# Mutating a minibinder against a LytR/AlgR family response regulator

The target is a LytR/AlgR family response regulator transcription factor from Spirosoma sp. KNUC1025, possibly a single domain of it.

Target sequence: MVTPSQDDLPDHVPGYRLIHDAQRIVRLEGKGNYTLVYLLDHARPILVSYTLKRFEAHLPTYIRIHRSALINPAYVSQVSRATPRLMFVKLTTGESMPVSRHRMQVTSIRLNRKKPVRFFYHFSSLPTF

Starting binder sequence: MSEEERAKERLKKILAEMMRAPEDDDDSDDALFDLLRELMQEFSSEGGSDEFIKMAIEYAKEIEKQ

Predicted complex (target, then binder):
């Protein structure tokens, strides 16, 4: 993995500090030995020298929807499951992300849990016209 | 072939592969979703992801009728 130039480099923060601020994390994206952490109210993600697997171990309520994507269910605004093998989650930021097929059942079960914080969860599937 | 038409053909191929009989290789499944996510990002300027999802749903339903 190639580190960006100094002008593009996000602030470097120890991973343990971000775990204590987990409520502000919207999603995490794995980049080899690094993780991009997308925070609420931040325009740019923070690059952290922590693997996504390490973050997942310390964030048990977060959902691994893909080998490179860990999401905070508190920021899921909508779930779309158009077919048995195609599922998307939409975040409160407006971003939509696909869910790997082998992760769809666990993701559905975990998003059906009692709502964690502030957002409601409408449904796990919708008929479409 | 235009860039838009190439992107639509890539989407159809990815979806056809995803709709086939169950995949028992987790690495291949994550690789297919990497390709799908990359294509979504190519469609996304601002707000483009809703149109991408609508198109993907339409194609997936059409593939299932076959």
């Amino acid at each position: 993995m190639v580190t960006p130039s100094q002008d593009d480099l996000p602030d470097h923060v120890p991973g343990y500090r971000l775990i204590h601020d987990a409520q502000r994390i919207v999603r995490l994206e794995g980049k080899g030995n690094y993780t991009l952490v997308y925070l609420l109210d931040h325009a740019r993600p923070i690059l952290v020298s922590y693997t996504l697997k390490r973050f997942e171990a310390h964030l048990p309520t977060y959902i691994r929807i893909h080998r490179s994507a860990l999401i905070n269910p508190a920021y899921v605004s909508q779930v779309s499951r158009a077919t048995p093998r195609l599922m998307f989650v939409k975040l409160t930021t407006g971003e939509s992300m696909p869910v790997s097929r082998h992760r769809m059942q666990v993701t559905s079960i975990r998003l059906n849990r009692k709502k964690p914080v502030r957002f409601f969860y409408h449904f796990s599937s919708l008929p479409t016209f | 072939m235009s860039e838009e038409e190439r992107a639509k053909e890539r989407l159809k191929k990815i979806l056809a592969e995803m709709m086939r009989a169950p995949e028992d290789d987790d690495d291949s499944d994550d690789a297919l979703f990497d390709l799908l996510r990359e294509l979504m990002q190519e469609f996304s300027s601002e707000g483009g992801s809703d149109e991408f999802i609508k198109m993907a749903i339409e194609y997936a339903k059409e593939i299932e009728k076959q």

All structures and outcomes here are model predictions, not experimental results.

## Step 1: Asp29Tyr and Asp30Leu

The outcome of Asp29Tyr with Asp30Leu is a predicted loss of binding. In the binder's second helix, Asp29 forms a salt bridge with target Arg101 and hydrogen bonds with His102, while Asp30 pairs with target Arg103 and bonds to Ser100. The neutral replacements give up these interactions, and the binder shifts. This basic patch appears to prefer acidic partners. The starting design remains the parent sequence.

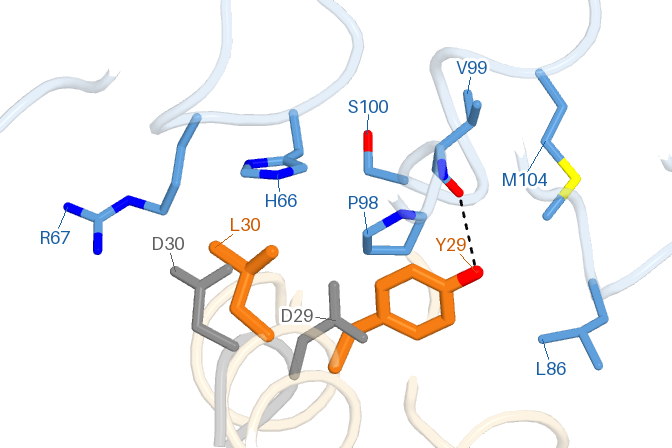
Asp29Tyr and Asp30Leu near target His66, Pro98 and Ser100, with the old binder laid onto the new pose; old side chains are gray, new ones orange and target residues blue. Each close-up shows one of several predicted models, with close polar atoms joined by dashes; the discussion ignores those that don't recur across predictions.

## Step 2: Asp26Glu and Asp29Ile

Per the model, Asp26Glu with Asp29Ile probably impairs recognition of the target. Glu26 still rests against target His102. Ile29 touches target Arg101 but cannot reproduce the aspartate's salt bridge or hydrogen bonds, which is the likelier cost. Neither mutation is kept.

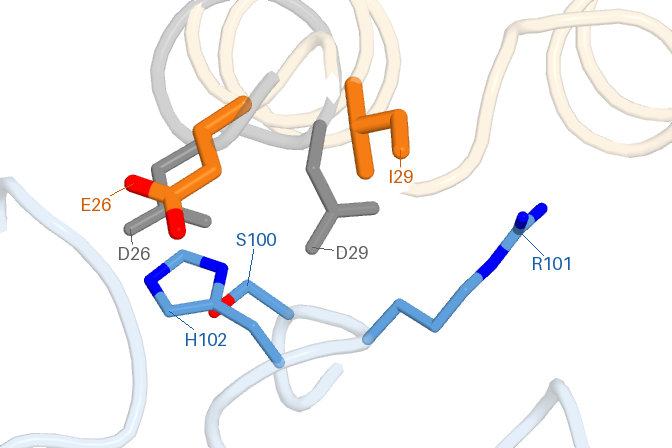
Asp26Glu and Asp29Ile beside target Ser100, Arg101 and His102.

## Step 3: Asp30Glu and Ile57Lys

Asp30Glu with Ile57Lys is evaluated, and the computed call is strongly unfavorable. The model cannot place this binder reliably, so explanations are tentative. Glutamate may be too long for the polar site at target Ser100 and Arg103, and lysine puts a charge where the third helix meets target Ala82. The parent sequence stands.

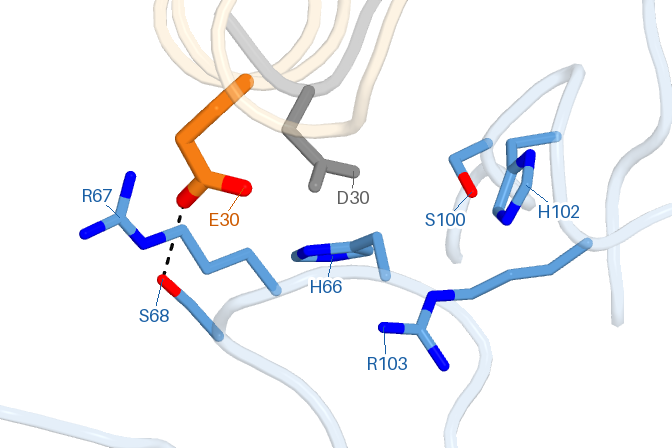
Asp30Glu with target His66, Arg67, Ser100 and Arg103.

## Step 4: Leu15Tyr and Pro22Met

Consider Leu15Tyr with Pro22Met. Relative to the parent sequence, predicted affinity is sharply lowered. Leu15, in the first helix, lies against target Leu86, and loop residue Pro22 grazes target Arg85. No dependable complex emerges to show whether the bulkier ring or the loss of proline's rigidity matters. Both mutations are dropped.

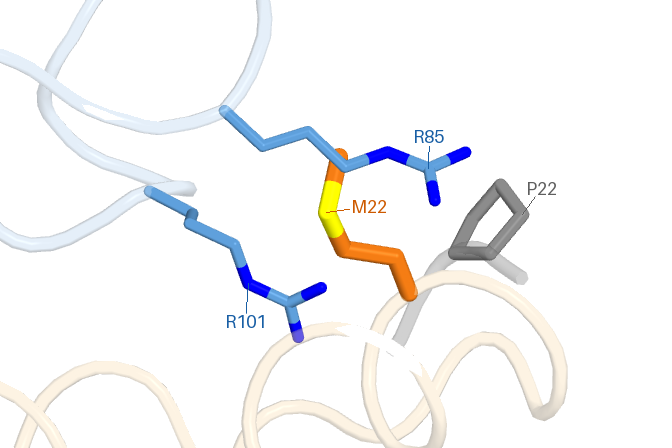
Pro22Met near target Arg85 and Arg101, with the variant laid onto the earlier pose.

## Step 5: Arg37Phe and Ile57Ala

For the Arg37Phe, Ile57Ala variant, the predicted verdict is an improved binder. Arg37, in the second helix, forms salt bridges with target Glu29 and Glu95 but sits close to the like charge of Arg27. Phe37 instead lies against target Glu29, His66, Met97 and Pro98, while Ala57 keeps contact with Ala82. Covering this surface without repulsion may outweigh the lost salt bridges, although the two mutations are not separated. This variant becomes the parent sequence.

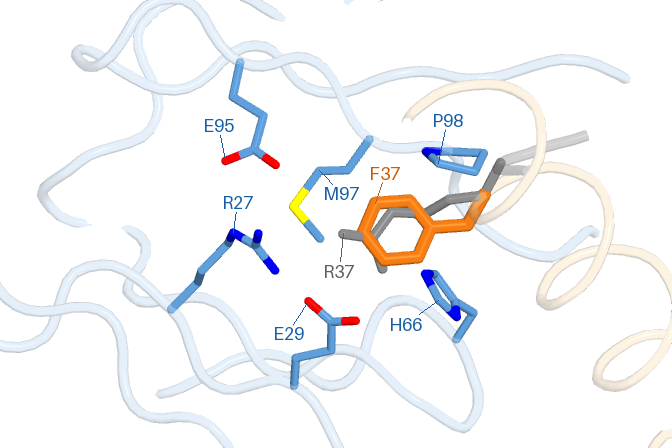
Arg37Phe among target Arg27, Glu29, His66, Glu95, Met97 and Pro98.

## Step 6: Asp26Gly and Phe37Leu

The outcome of Asp26Gly with Phe37Leu is weaker predicted binding. Leu37 retains target Met97 and Pro98 but loses Glu29 and His66, suggesting that hydrophobicity alone does not replace the ring. Gly26 nearly loses contact with target His102 and may also loosen the second helix. Neither is retained.

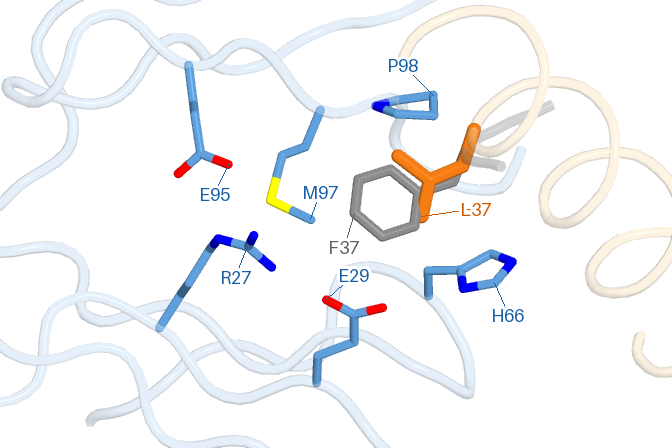
Phe37Leu near target Glu29, His66, Met97 and Pro98.

## Step 7: Glu23His, Asp26Ser and Ile53Gly

Per the model, Glu23His, Asp26Ser and Ile53Gly together probably impair recognition severely. His23, in the loop, lacks the glutamate's salt bridge to target Arg85. Ser26 only brushes target His102, and Gly53 removes the third-helix side chain that lay against target Phe88. Separate parts of the interface thin out at once, so no single cause can be assigned. The parent sequence is unchanged.

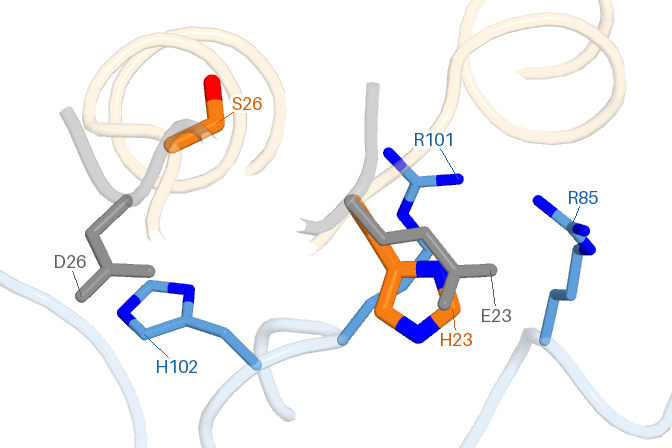
Glu23His and Asp26Ser beside target Arg85, Arg101 and His102.

## Step 8: Pro22Leu and Glu23Asp

The computed call on Pro22Leu with Glu23Asp is unfavorable. The shorter Asp23 pairs with target Arg101 instead of Arg85, and Leu22, like the proline, makes only glancing contact. Binder Met18 also loses its side-chain contacts with target Leu86 and Arg101, so the altered loop may disturb the first helix. The pair is discarded.

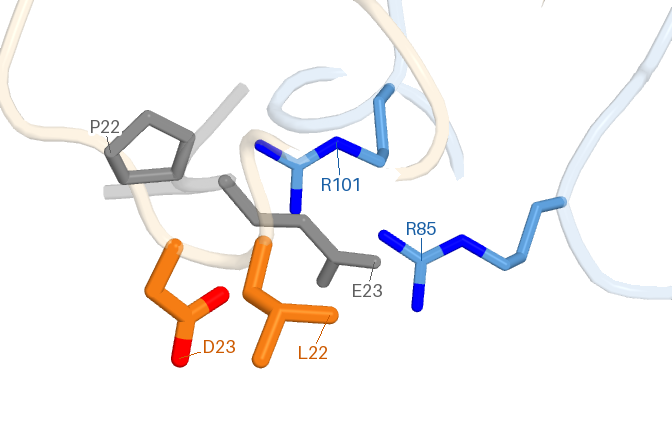
Pro22Leu and Glu23Asp near target Arg85 and Arg101.

## Step 9: Ala21Ser and Phe37Glu

Consider Ala21Ser with Phe37Glu. Modelled affinity falls below that of the parent sequence. Ser21 adds a hydrogen bond from the loop to target Arg101, and Glu37 makes one to His66. However, Glu37 loses the ring's contacts with target Met97 and Glu29 and brings negative charge near an acidic residue. The new bonds apparently do not compensate, and neither mutation is kept.

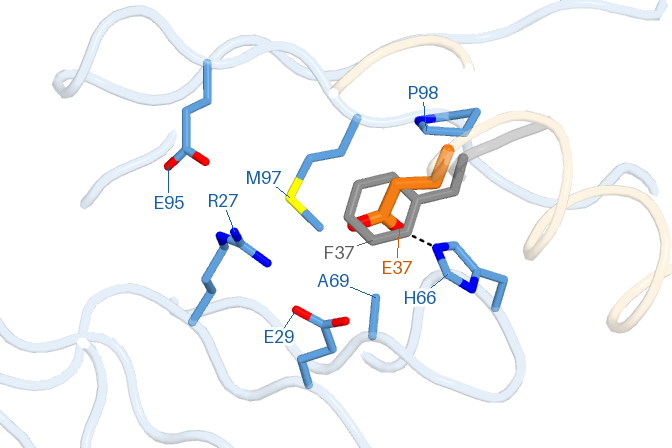
Phe37Glu among target Glu29, His66, Met97 and Pro98.

## Step 10: Met18Trp, Glu23Gln and Asp30Gln

For Met18Trp, Glu23Gln and Asp30Gln, the predicted verdict is an impaired binder. Trp18 preserves the methionine's contacts and adds a hydrogen bond to the backbone of target Arg85. The glutamines, being neutral, forfeit salt bridges to target Arg85 and Arg103. Gln30 bonds to target His66 instead of Ser100, and neighboring binder Asp29 loses its bonds to His102. Disruption of this polar network plausibly explains the result. The parent sequence stays.

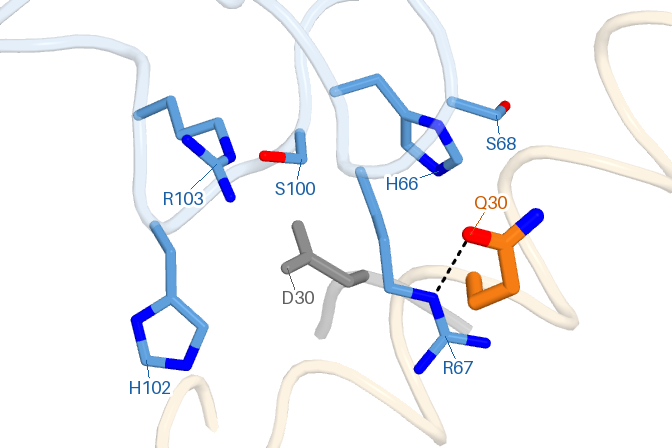
Asp30Gln near target His66, Ser100, His102 and Arg103.

## Step 11: Asp30Trp, Ala31Trp and Phe33Arg

The outcome of Asp30Trp, Ala31Trp and Phe33Arg is a large predicted loss of binding. No trustworthy binding mode is found. In the parent sequence, Phe33 covers the target from Pro98 to Arg101, and Ala31 just reaches Arg67. Adding two bulky rings, removing an acid and placing arginine near target Arg101 could cause both crowding and repulsion. All three are dropped.

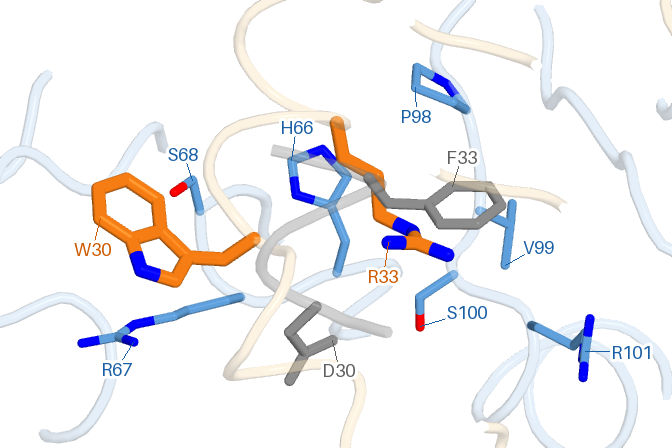
Asp30Trp and Phe33Arg with target His66, Arg67, Pro98 and Arg101.

## Step 12: Pro22Ala and Phe37Tyr

Per the model, Pro22Ala with Phe37Tyr probably weakens recognition. Tyr37 hydrogen bonds to target Arg27 and keeps Met97 and Pro98, but loses Glu29 and His66. The hydroxyl may seat the ring less well. Ala22 is as peripheral as the proline, though a more flexible loop could contribute. The parent sequence is retained.

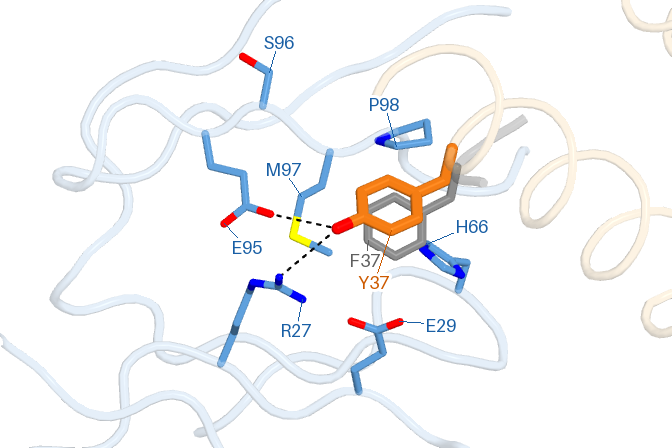
Phe37Tyr near target Arg27, Glu29, His66, Met97 and Pro98.

## Step 13: Glu23Phe and Asp34Glu

The computed call on Glu23Phe with Asp34Glu is neutral. Glu34, in the second helix, loses a hydrogen bond to target His66 but preserves the salt bridge to Arg67 and the bond to Ser68. Phe23 stays against target Arg101 without pairing with Arg85. That salt bridge thus seems dispensable here, and its loss alone is unlikely to explain steps 7, 8 and 10. The parent sequence stands.

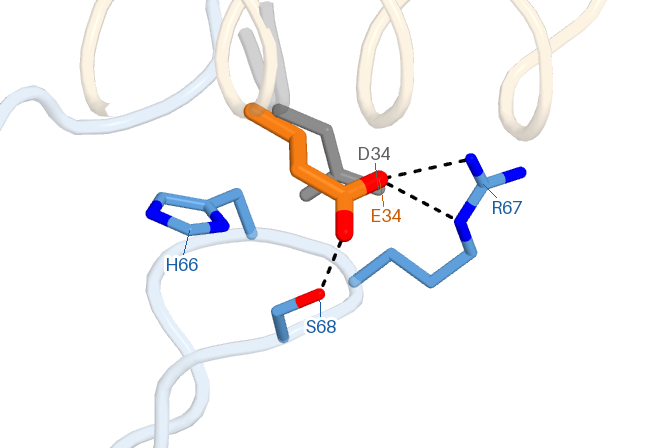
Asp34Glu beside target His66, Arg67 and Ser68.

## Step 14: Phe33Tyr, Phe37Gln and Ala56Leu

Consider Phe33Tyr, Phe37Gln and Ala56Leu. Together they lower the predicted affinity. Tyr33 touches target His66 and Pro98 but leaves Val99, Ser100 and Arg101, while Gln37 retains only Pro98. Leu56 reaches target Phe88 from the third helix, but this apparently cannot offset the reduced coverage. None is carried forward.

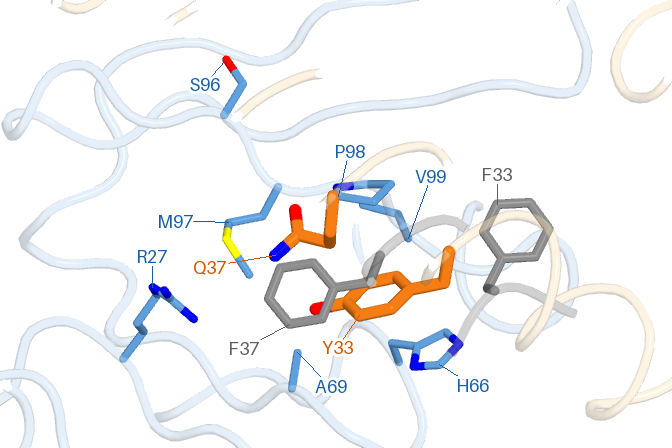
Phe33Tyr and Phe37Gln near target His66, Met97, Pro98 and Val99.

## Step 15: Ala31Tyr, Met40Ser and Ile53Val

For Ala31Tyr, Met40Ser and Ile53Val, the predicted verdict is an equivalent binder. Tyr31 remains marginal to target Arg67. Ser40 gives up the methionine's contact with target Phe88, but Val53 holds on to that ring, and binder Phe52 and Ala56 now meet it too. These neighbors may compensate for the smaller side chains. The parent sequence is unchanged.

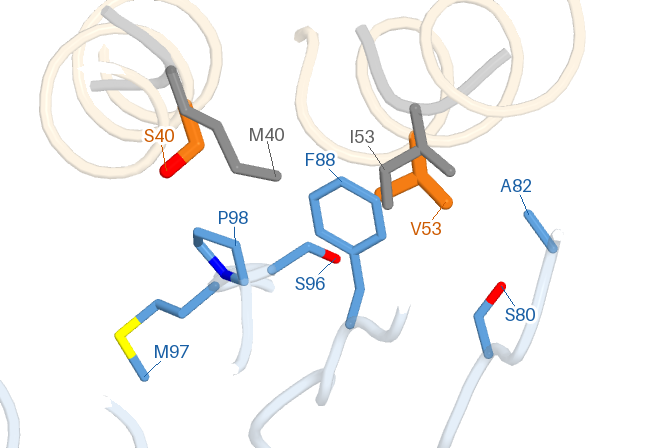
Met40Ser and Ile53Val near target Phe88, Ser96 and Pro98.

## Step 16: Leu36Met and Ser44Arg

The outcome of Leu36Met with Ser44Arg is a predicted gain in binding. Both lie in the second helix. Leu36 touches only target Pro98, whereas the longer, flexible Met36 also reaches Leu86 and Phe88. Binder Phe33 gains contact with Leu86 as well. Neither serine nor arginine at 44 engages the target consistently, so fuller hydrophobic packing is the likelier explanation. Both mutations enter the parent sequence.

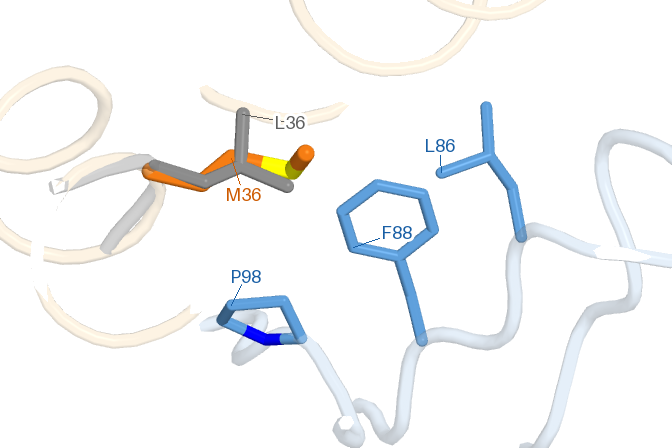
Leu36Met against target Leu86, Phe88 and Pro98.

## Step 17: Met19Glu, Ser49Asp and Lys54Arg

Per the model, Met19Glu, Ser49Asp and Lys54Arg together probably enhance recognition. In the third helix, Asp49 bonds to the backbone of target Ser96 and rests against that residue, where serine offered just a hydrogen bond. Arg54 reaches target Phe120, which lysine did not, despite nearby Arg118. Glu19 loses the methionine's faint contact with target Arg85.

Binder Arg44 now pairs with target Glu95, and binder Asp50 with target Arg118, while the first helix loses contact with Leu86. The added interactions at this end of the interface may account for the gain. All three mutations are kept.

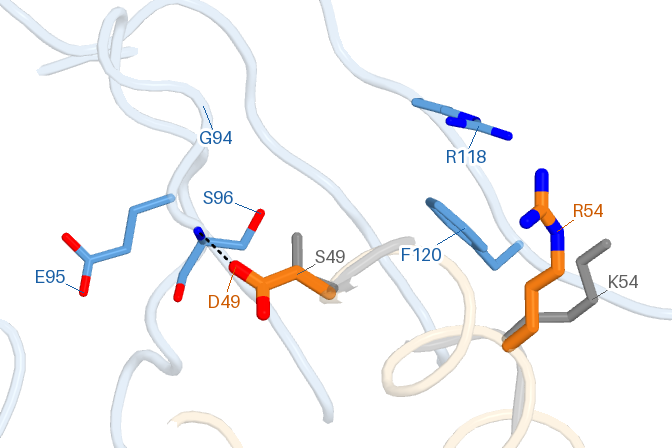
Ser49Asp and Lys54Arg near target Glu95, Ser96, Arg118 and Phe120, with the old binder laid onto the new pose.

## The resulting design

The best design carries Met19Glu, Leu36Met, Arg37Phe, Ser44Arg, Ser49Asp, Lys54Arg and Ile57Ala. It is predicted to bind far better than the starting design, and its interface is modelled with confidence.

Final binder sequence: MSEEERAKERLKKILAEMERAPEDDDDSDDALFDLMFELMQEFRSEGGDDEFIRMAAEYAKEIEKQ

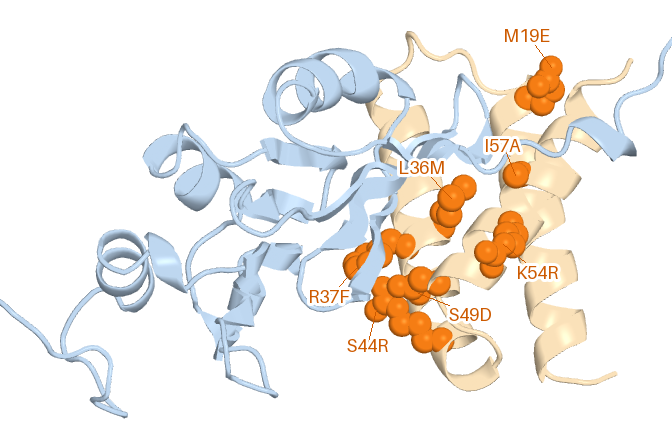
The whole final complex, with the target pale blue, the binder pale orange and side chains that differ from the start as orange spheres.

## What this target wants

The predictions favor a second helix that is acidic at one end and hydrophobic in the middle, although every inference rests on combined mutations. Binder Asp29 and Asp30 suit the target's Ser100 to Arg103 segment, with Asp26 against His102 and either acid at 34 facing Arg67. Binder Phe33, Met36 and Phe37 surround target Pro98, together extending to His66, Leu86, Phe88 and Met97.

Farther along, the model favors a branched hydrophobic residue at binder position 53 against target Phe88, and accepts alanine at 57 beside Ala82. Binder Arg44, Asp49, Asp50 and Arg54 engage target Glu95, Ser96, Arg118 and Phe120, respectively. Positions 23, 31 and 40 appear more tolerant.

The predictions argue against replacing binder Asp29, Asp30, Phe33 or Phe37, even with close relatives at the last three. Variants that change Pro22 or Asp26, or carry Tyr15, Gly53 or Lys57, also fare worse. An extra hydrogen bond does not appear to repay lost aromatic packing or a disrupted aspartate network.